The target was an archaeal ASCH domain-containing protein.

Target sequence: MVRATPLFMVKKEVFEWIKTGQKTIELRKGKAKAGDHAVFQCGRSILRGEIISKNEGMLSTLLRNLDFKEVIPSANSIEEAIAYIRKLYGTPDGTFTAYRFSLAR

Starting nanobody (VHH), numbered sequentially along the chain: EVQLVESGGGQVETGGSLRLSCQASGSTIRDYSTAWFRQRPGKEREFVATISSLNGITTYGSSVKGRFTISRDNAKSTVYLQMNSLKPEDTAVYYCYAVRGGDTSWGQGTQVTVSS

Folding the sequences together gives this model.
Amino acid sequence: MVRATPLFMVKKEVFEWIKTGQKTIELRKGKAKAGDHAVFQCGRSILRGEIISKNEGMLSTLLRNLDFKEVIPSANSIEEAIAYIRKLYGTPDGTFTAYRFSLAR
Amino acid sequence: EVQLVESGGGQVETGGSLRLSCQASGSTIRDYSTAWFRQRPGKEREFVATISSLNGITTYGSSVKGRFTISRDNAKSTVYLQMNSLKPEDTAVYYCYAVRGGDTSWGQGTQVTVSS
């Protein structure tokens, strides 16, 4: 039986980071979605992940408690990581969830 | 269901090393992503390290990166955590974790105490 599985649409740059193992944490606005699987999709391509942990919090707090390069590998500071996320998702206000994942078959 | 049993915990001085083992039984570990978590006194359980079932890529919590190494031996159904340069802040109960498509399992934990 298929459990609820978060689907994360991502741009090509992000998809490649996931594929190569540079990105291992996905940040999304809102409370944690149910499920222990994740699917990352870019166009017709997909990658599957096992969700290892979920942490809810304010964006800046989450990024200070994580290695921000695991979220945004191209960033050289937390400020750059926040700027990248703001471009993708708009205002950083409210609760975010950090989904730590491991690529799966 | 996979069953996990940790071992190798104990007391060690600051700067010392320990190697934890997590023996899996009841199922092959090949298709499971595996991880270590820890719970420090008065704190919530936190992520330490994980190793992918797909490609063996490892990642680490920021406080242990560069000091801890996760590995696994599929033939022995065992996951390891090599802990070097230990600090008092690493004192915790360490838990092994395995996941495969909704099939999850936790070990009972092993205590690590780092004295100053």

All structures and binding effects here are model predictions, and experiments might show something different.

Introducing S52N/L54Y into the starting nanobody was predicted to keep its affinity for the target about the same. In CDR2, Ser52 had hydrogen-bonded to the backbone of target Leu103, and Asn52 kept that bond while adding one to target Ser102. Leu54 had rested against target Leu103, Ala104 and Arg105, whereas Tyr54 lay against Arg105 alone. Elsewhere, binder Ser62 gained a hydrogen bond to the backbone of target Asn65, and binder Arg30 no longer sat near the like charge of Arg105. These gains may have offset the lost packing. The starting design remained the parent.

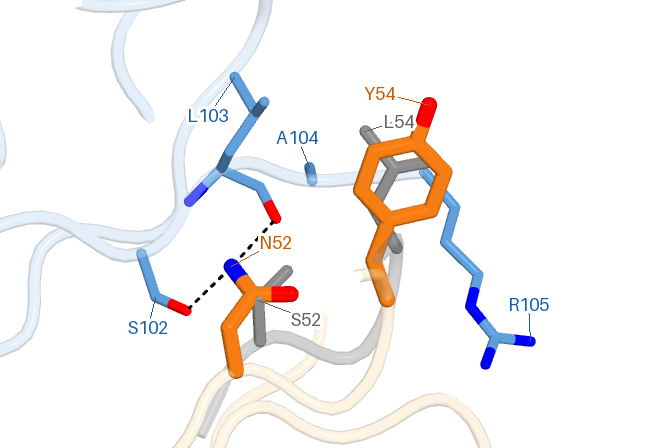
S52N/L54Y beside target Ser102, Leu103, Ala104 and Arg105, with old side chains in gray, new ones in orange and target residues in blue. These views use one predicted model apiece and draw its polar contacts as dashes; a bond that most other predictions lack is treated as absent in the text.

The I51L/L54I variant's predicted affinity for the target decreased sharply. Ile51 in CDR2 had only grazed target Ser102, while Leu54 had covered target Leu103 through Arg105. The variant could not be placed reliably, so its contacts were unknown. Both mutations preserved size and hydrophobicity but moved a branch point, which suggests that side-chain shape mattered at one or both positions.

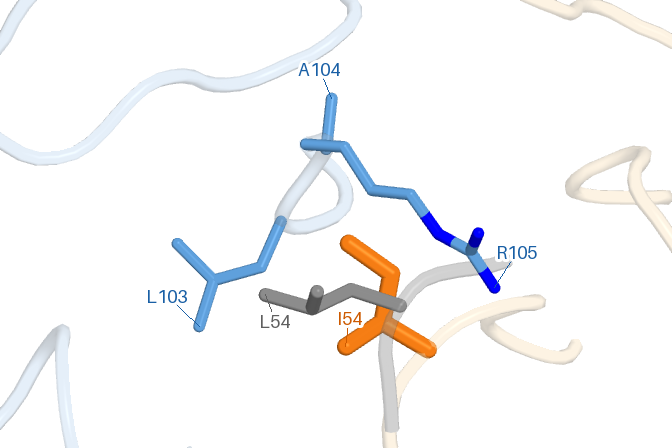
L54I with target Leu103, Ala104 and Arg105.

Modelled binding to the target under I57V/G101P was impaired. Val57 in CDR2 lay against target Gly21 just as Ile57 had. In CDR3, Gly101 had made a backbone hydrogen bond to target Glu50, but Pro101 merely brushed Glu50 and His37. Proline lacks an amide hydrogen and restricts the backbone, making it the likelier cause. A new backbone hydrogen bond from binder Ser53 to target Arg105 apparently did not compensate.

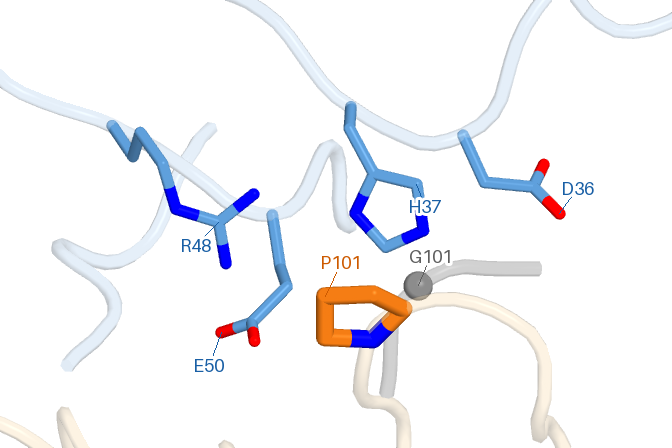
G101P with target Asp36, His37, Arg48 and Glu50.

Predicted engagement of the target by the S33G/I51L variant waned greatly. Ser33 in CDR1 had sat against target Glu50 and hydrogen-bonded to target Ser102, and glycine has no side chain for either job. No dependable complex emerged. Since I51L had now appeared in two heavy losses, the serine could not be singled out.

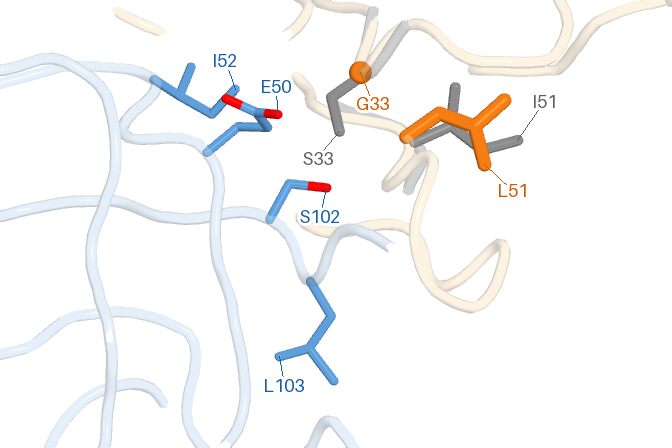
S33G/I51L laid onto the parent's pose, with target Glu50, Ile52, Ser102 and Leu103.

Following D103K/T104G, the nanobody was predicted to bind the target much more strongly. In CDR3, Asp103 had made no lasting contact and Thr104 had just reached target Asp36. Afterwards, Lys103 only skimmed target Arg3, and Gly104 had no consistent partner, so direct contacts did not explain the gain. Nearby, however, binder Gly102 formed a backbone hydrogen bond to target Glu50, and binder Arg30 was no longer close to target Arg105. Removing a negative charge near the acidic Asp36 and Glu50, or making the loop more flexible, may have helped CDR3 settle. This design became the parent, with both mutations carried forward.

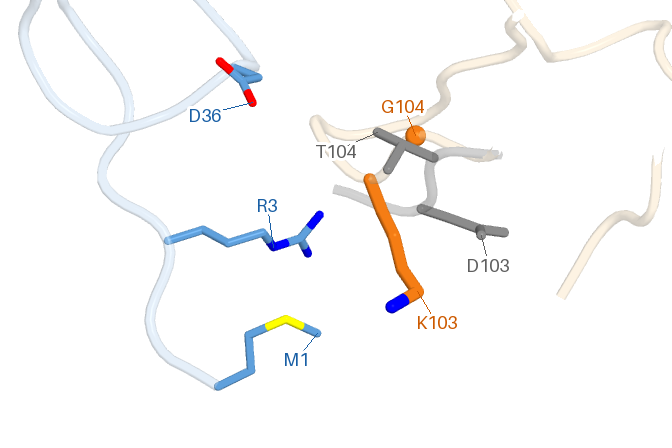
D103K/T104G with target Met1, Arg3 and Asp36.

Introducing V99I/G101P into the new parent greatly lowered its predicted affinity. Val99 and Gly101 in CDR3 had both held target Glu50, one by side-chain contact and the other by a backbone hydrogen bond. The variant's position on the target was uncertain. Proline probably disrupted that bond again, and the larger isoleucine may have added crowding.

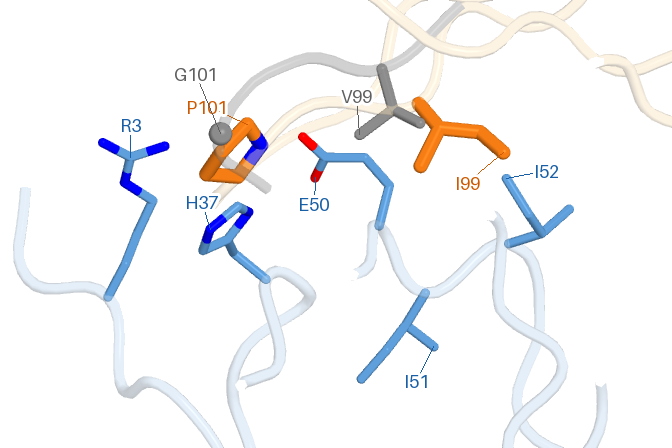
V99I/G101P laid onto the parent's pose, with target Arg3, His37, Glu50, Ile51 and Ile52.

The T50I/N55D variant's computed affinity decreased steeply. Both CDR2 residues had been marginal contacts, Thr50 with target Ile52 and Ser102, and Asn55 with target Lys19 and Leu103. Isoleucine added bulk and aspartate added a negative charge, which might have seemed suited to a hydrophobic neighbor and a lysine, respectively. No trustworthy binding mode was found, however, and the parent's light contacts did not explain why.

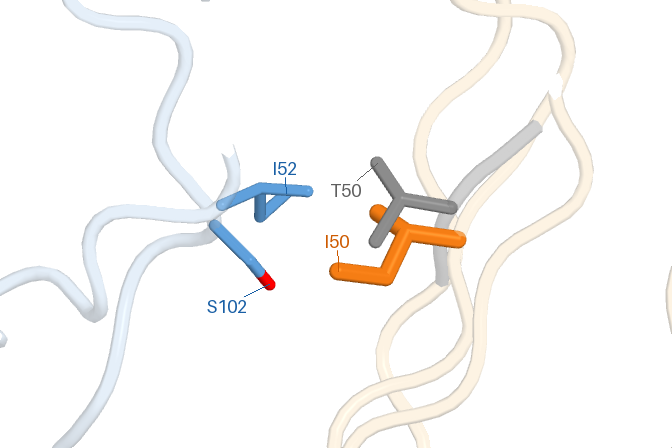
T50I with target Ile52 and Ser102.

Predicted binding under T50V/I51H was severely impaired, and the variant had no well-defined place on the target. Valine kept the size of Thr50 beside target Ile52 and Ser102, whereas histidine put a polar ring in place of Ile51, which had scarcely met Ser102. This isoleucine usually points into a nanobody's core, so replacing it may have disturbed the support for CDR2.

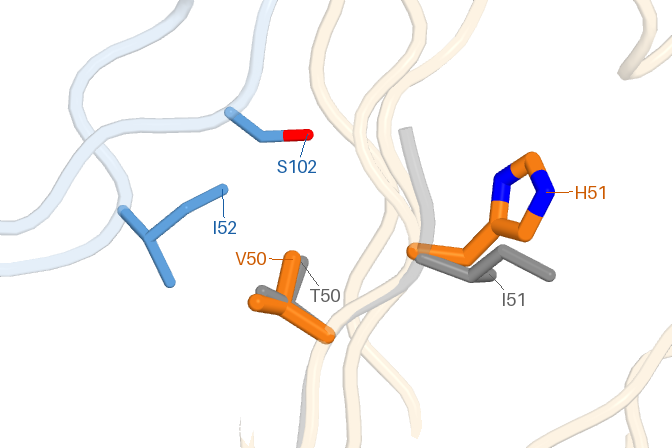
T50V/I51H laid onto the parent's pose, with target Ile52 and Ser102.

Modelled engagement of the target by the T50V/R100H variant intensified. Where Thr50 had made only glancing contacts, Val50 nestled against target Ile52. Exchanging a hydroxyl for a methyl plausibly suited that hydrophobic partner without adding bulk. His100 in CDR3 touched target Glu50 only lightly, as Arg100 had. Binder Ser53 gained contact with target Arg105, while Ser52 lost a backbone hydrogen bond to target Ser102, and Ile57 and Thr59 eased away from target Gly21 and Thr24.

Neither mutation was tested alone, but the result pointed to I51H as the main problem in the preceding design. T50V/R100H was carried forward in the new parent.

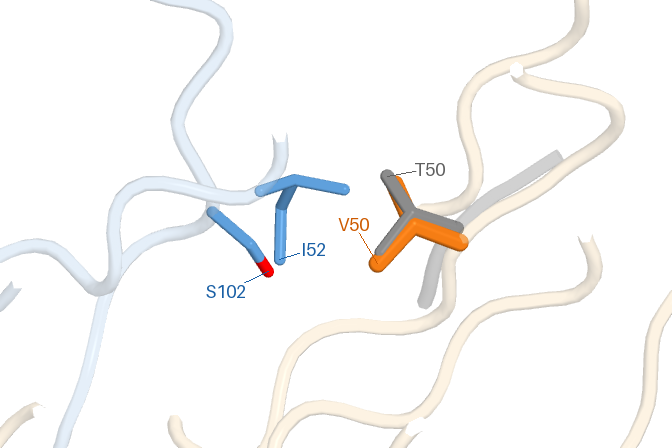
T50V with target Ile52 and Ser102.

Following S52N/S53R, the nanobody was expected to bind far more weakly. These CDR2 serines had hydrogen-bonded to the target backbone, Ser52 at Leu103 and Ser53 at Arg105, against which it also rested. The variant could not be positioned with confidence. Asn52 had been tolerated alongside Tyr54, so suspicion fell on Arg53, a long, positive side chain introduced beside the target's own arginine.

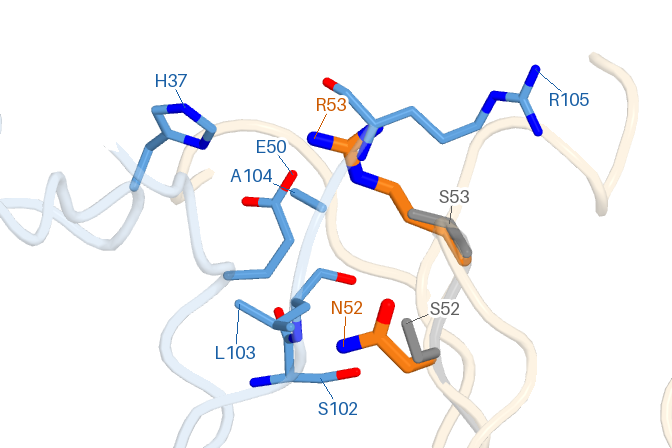
S52N/S53R laid onto the parent's pose, with target His37, Glu50 and Ser102 through Arg105.

Introducing L54R/V99Y was predicted to lower affinity drastically, and it left the complex unresolved. In the parent, Leu54 lay along target Leu103, Ala104 and Arg105 and shared a backbone-to-backbone hydrogen bond with Leu103, while Val99 sat against target Glu50. Arg54 may have been repelled by Arg105, and a tyrosine ring may have been too large for the valine's space.

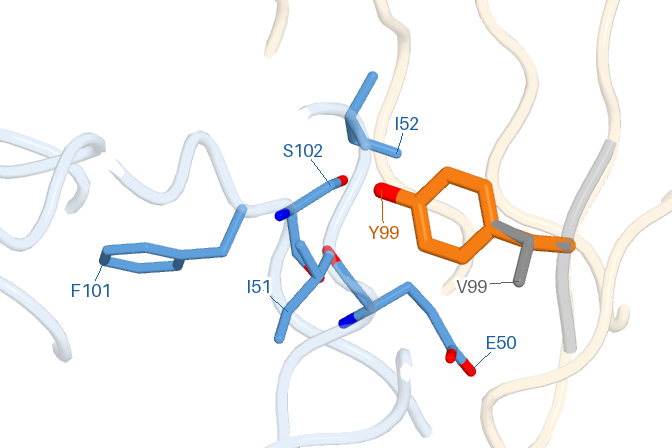
V99Y laid onto the parent's pose, with target Glu50, Ile51, Ile52, Phe101 and Ser102.

The L54D/G101P variant's modelled affinity fell a long way, with no reliable arrangement of the two proteins. Aspartate could in principle have paired with target Arg105, but it gave up the nonpolar surface that Leu54 had laid against target Leu103 and Ala104. Pro101 again threatened the backbone bond to target Glu50, so the aspartate's own effect was unclear.

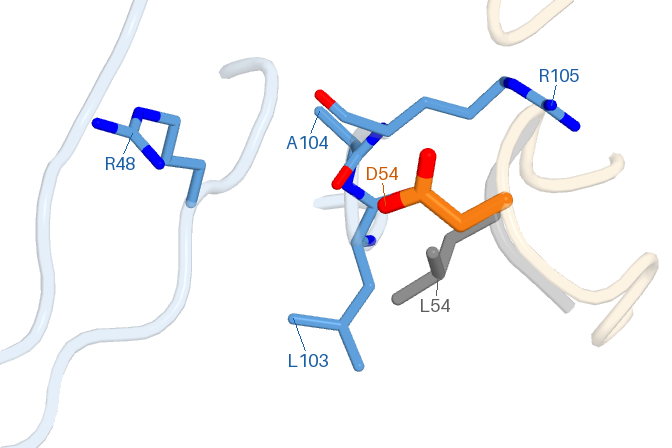
L54D laid onto the parent's pose, with target Arg48, Leu103, Ala104 and Arg105.

Computed binding under T59H/G101P was heavily impaired. Thr59 in CDR2 had lightly touched target Thr24, Glu70 and Arg100, and no dependable model showed whether a histidine ring could fit among them. Every design containing Pro101 had done worse than its parent, so loss of the Gly101 bond to target Glu50 was a plausible explanation, and little could be inferred about His59.

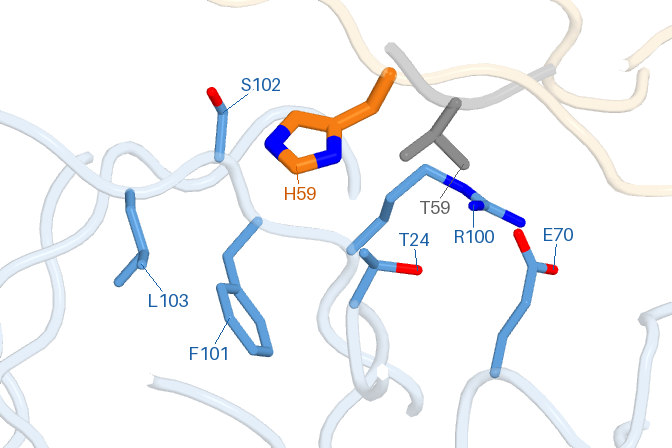
T59H with target Thr24, Glu70 and Arg100 through Leu103.

Engagement of the target by the L54R/G102D variant was predicted to wane substantially. Gly102 had supplied the second CDR3 backbone hydrogen bond to target Glu50, and aspartate brought both a side chain and a like charge to that spot. Arg54 once more replaced the leucine's packing partner for target Arg105 with a positive residue. The binding mode was uncertain, and repulsion at either site could have contributed.

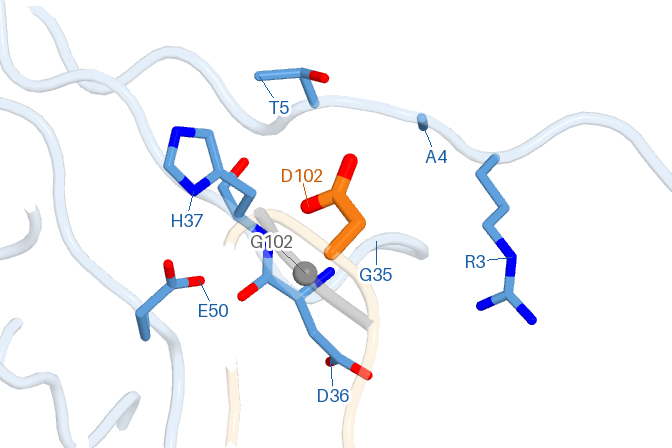
G102D laid onto the parent's pose, with target Arg3, Ala4, Thr5, Gly35, Asp36, His37 and Glu50.

Following S53G/G102R, predicted binding was much weaker, and no convincing complex formed. Gly53 lacked the side chain with which Ser53 had engaged target Arg105. Arg102 offered a charge complementary to target Glu50, yet this design fared poorly, like the one with Asp102. Binder position 102 may need glycine's small size or backbone freedom more than any charge, although both designs carried a second mutation.

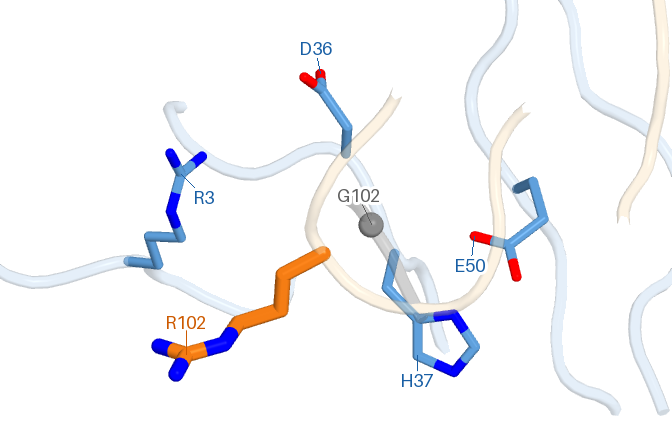
G102R laid onto the parent's pose, with target Arg3, Asp36, His37 and Glu50.

Introducing S33R/T59P lowered the expected affinity considerably and left the nanobody's placement in doubt. Ser33 had fitted against target Glu50 while bonding to target Ser102. Arginine might have paired with the glutamate but was perhaps too long for that space. Thr59 had little contact to lose at target Thr24, Glu70 and Arg100, though proline could have distorted the strand leaving CDR2.

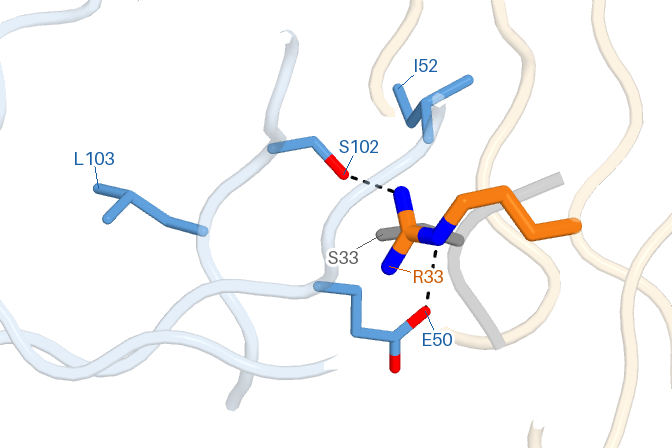
S33R with target Glu50, Ile52, Ser102 and Leu103.

The I51H/S53Y variant's predicted affinity decreased sharply, again without a credible binding mode. Histidine replaced the probably structural Ile51, which hardly reached target Ser102. Tyrosine was unlikely to reproduce the short reach from Ser53 to the backbone of target Arg105. Neither position had tolerated any replacement tried, and their contributions could not be separated.

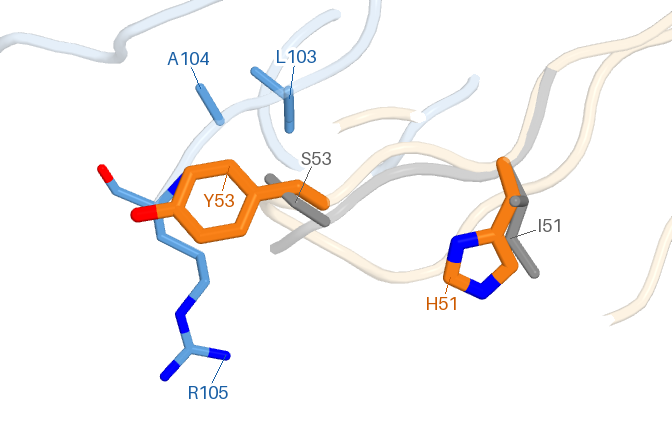
I51H/S53Y laid onto the parent's pose, with target Leu103, Ala104 and Arg105.

The best design overall carried T50V/R100H/D103K/T104G. It was predicted to bind much better than the starting nanobody, and its interface was modelled with confidence.

Its sequence was: EVQLVESGGGQVETGGSLRLSCQASGSTIRDYSTAWFRQRPGKEREFVAVISSLNGITTYGSSVKGRFTISRDNAKSTVYLQMNSLKPEDTAVYYCYAVHGGKGSWGQGTQVTVSS

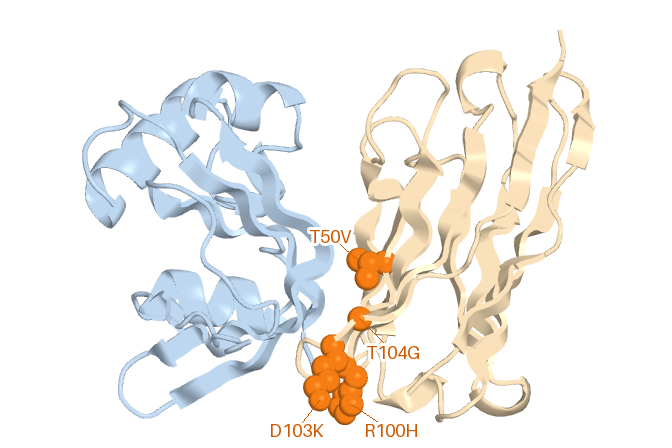
The whole final complex, with the target in pale blue, the nanobody in pale orange and side chains that differ from the start as orange spheres.

The predictions favored a binder that surrounded target Glu50 with small residues: Ser33 and Val99 resting against it, and Gly101 and Gly102 bonding to it through their backbones. Target Ile52 suited hydrophobic partners, namely Val50 and the framework residues Phe37 and Phe47, which also reached target Ser53 and Arg100, respectively. The target's C-terminal stretch, Ser102 through Arg105, suited short hydrogen-bonding side chains at binder positions 33, 52 and 53, with leucine at 54 for packing. Salt bridges from binder Asp31 to target Arg105 and from binder Lys65 to target Asp67 completed the interface.

The predictions also favored keeping Ile51 and adopting Lys103 with Gly104, despite their slight direct contact with the target. They argued most consistently against proline at binder position 101 and, more tentatively because mutations came in pairs, against large or charged replacements at 33, 53 and 102, extra bulk at 99, and a charge at 54.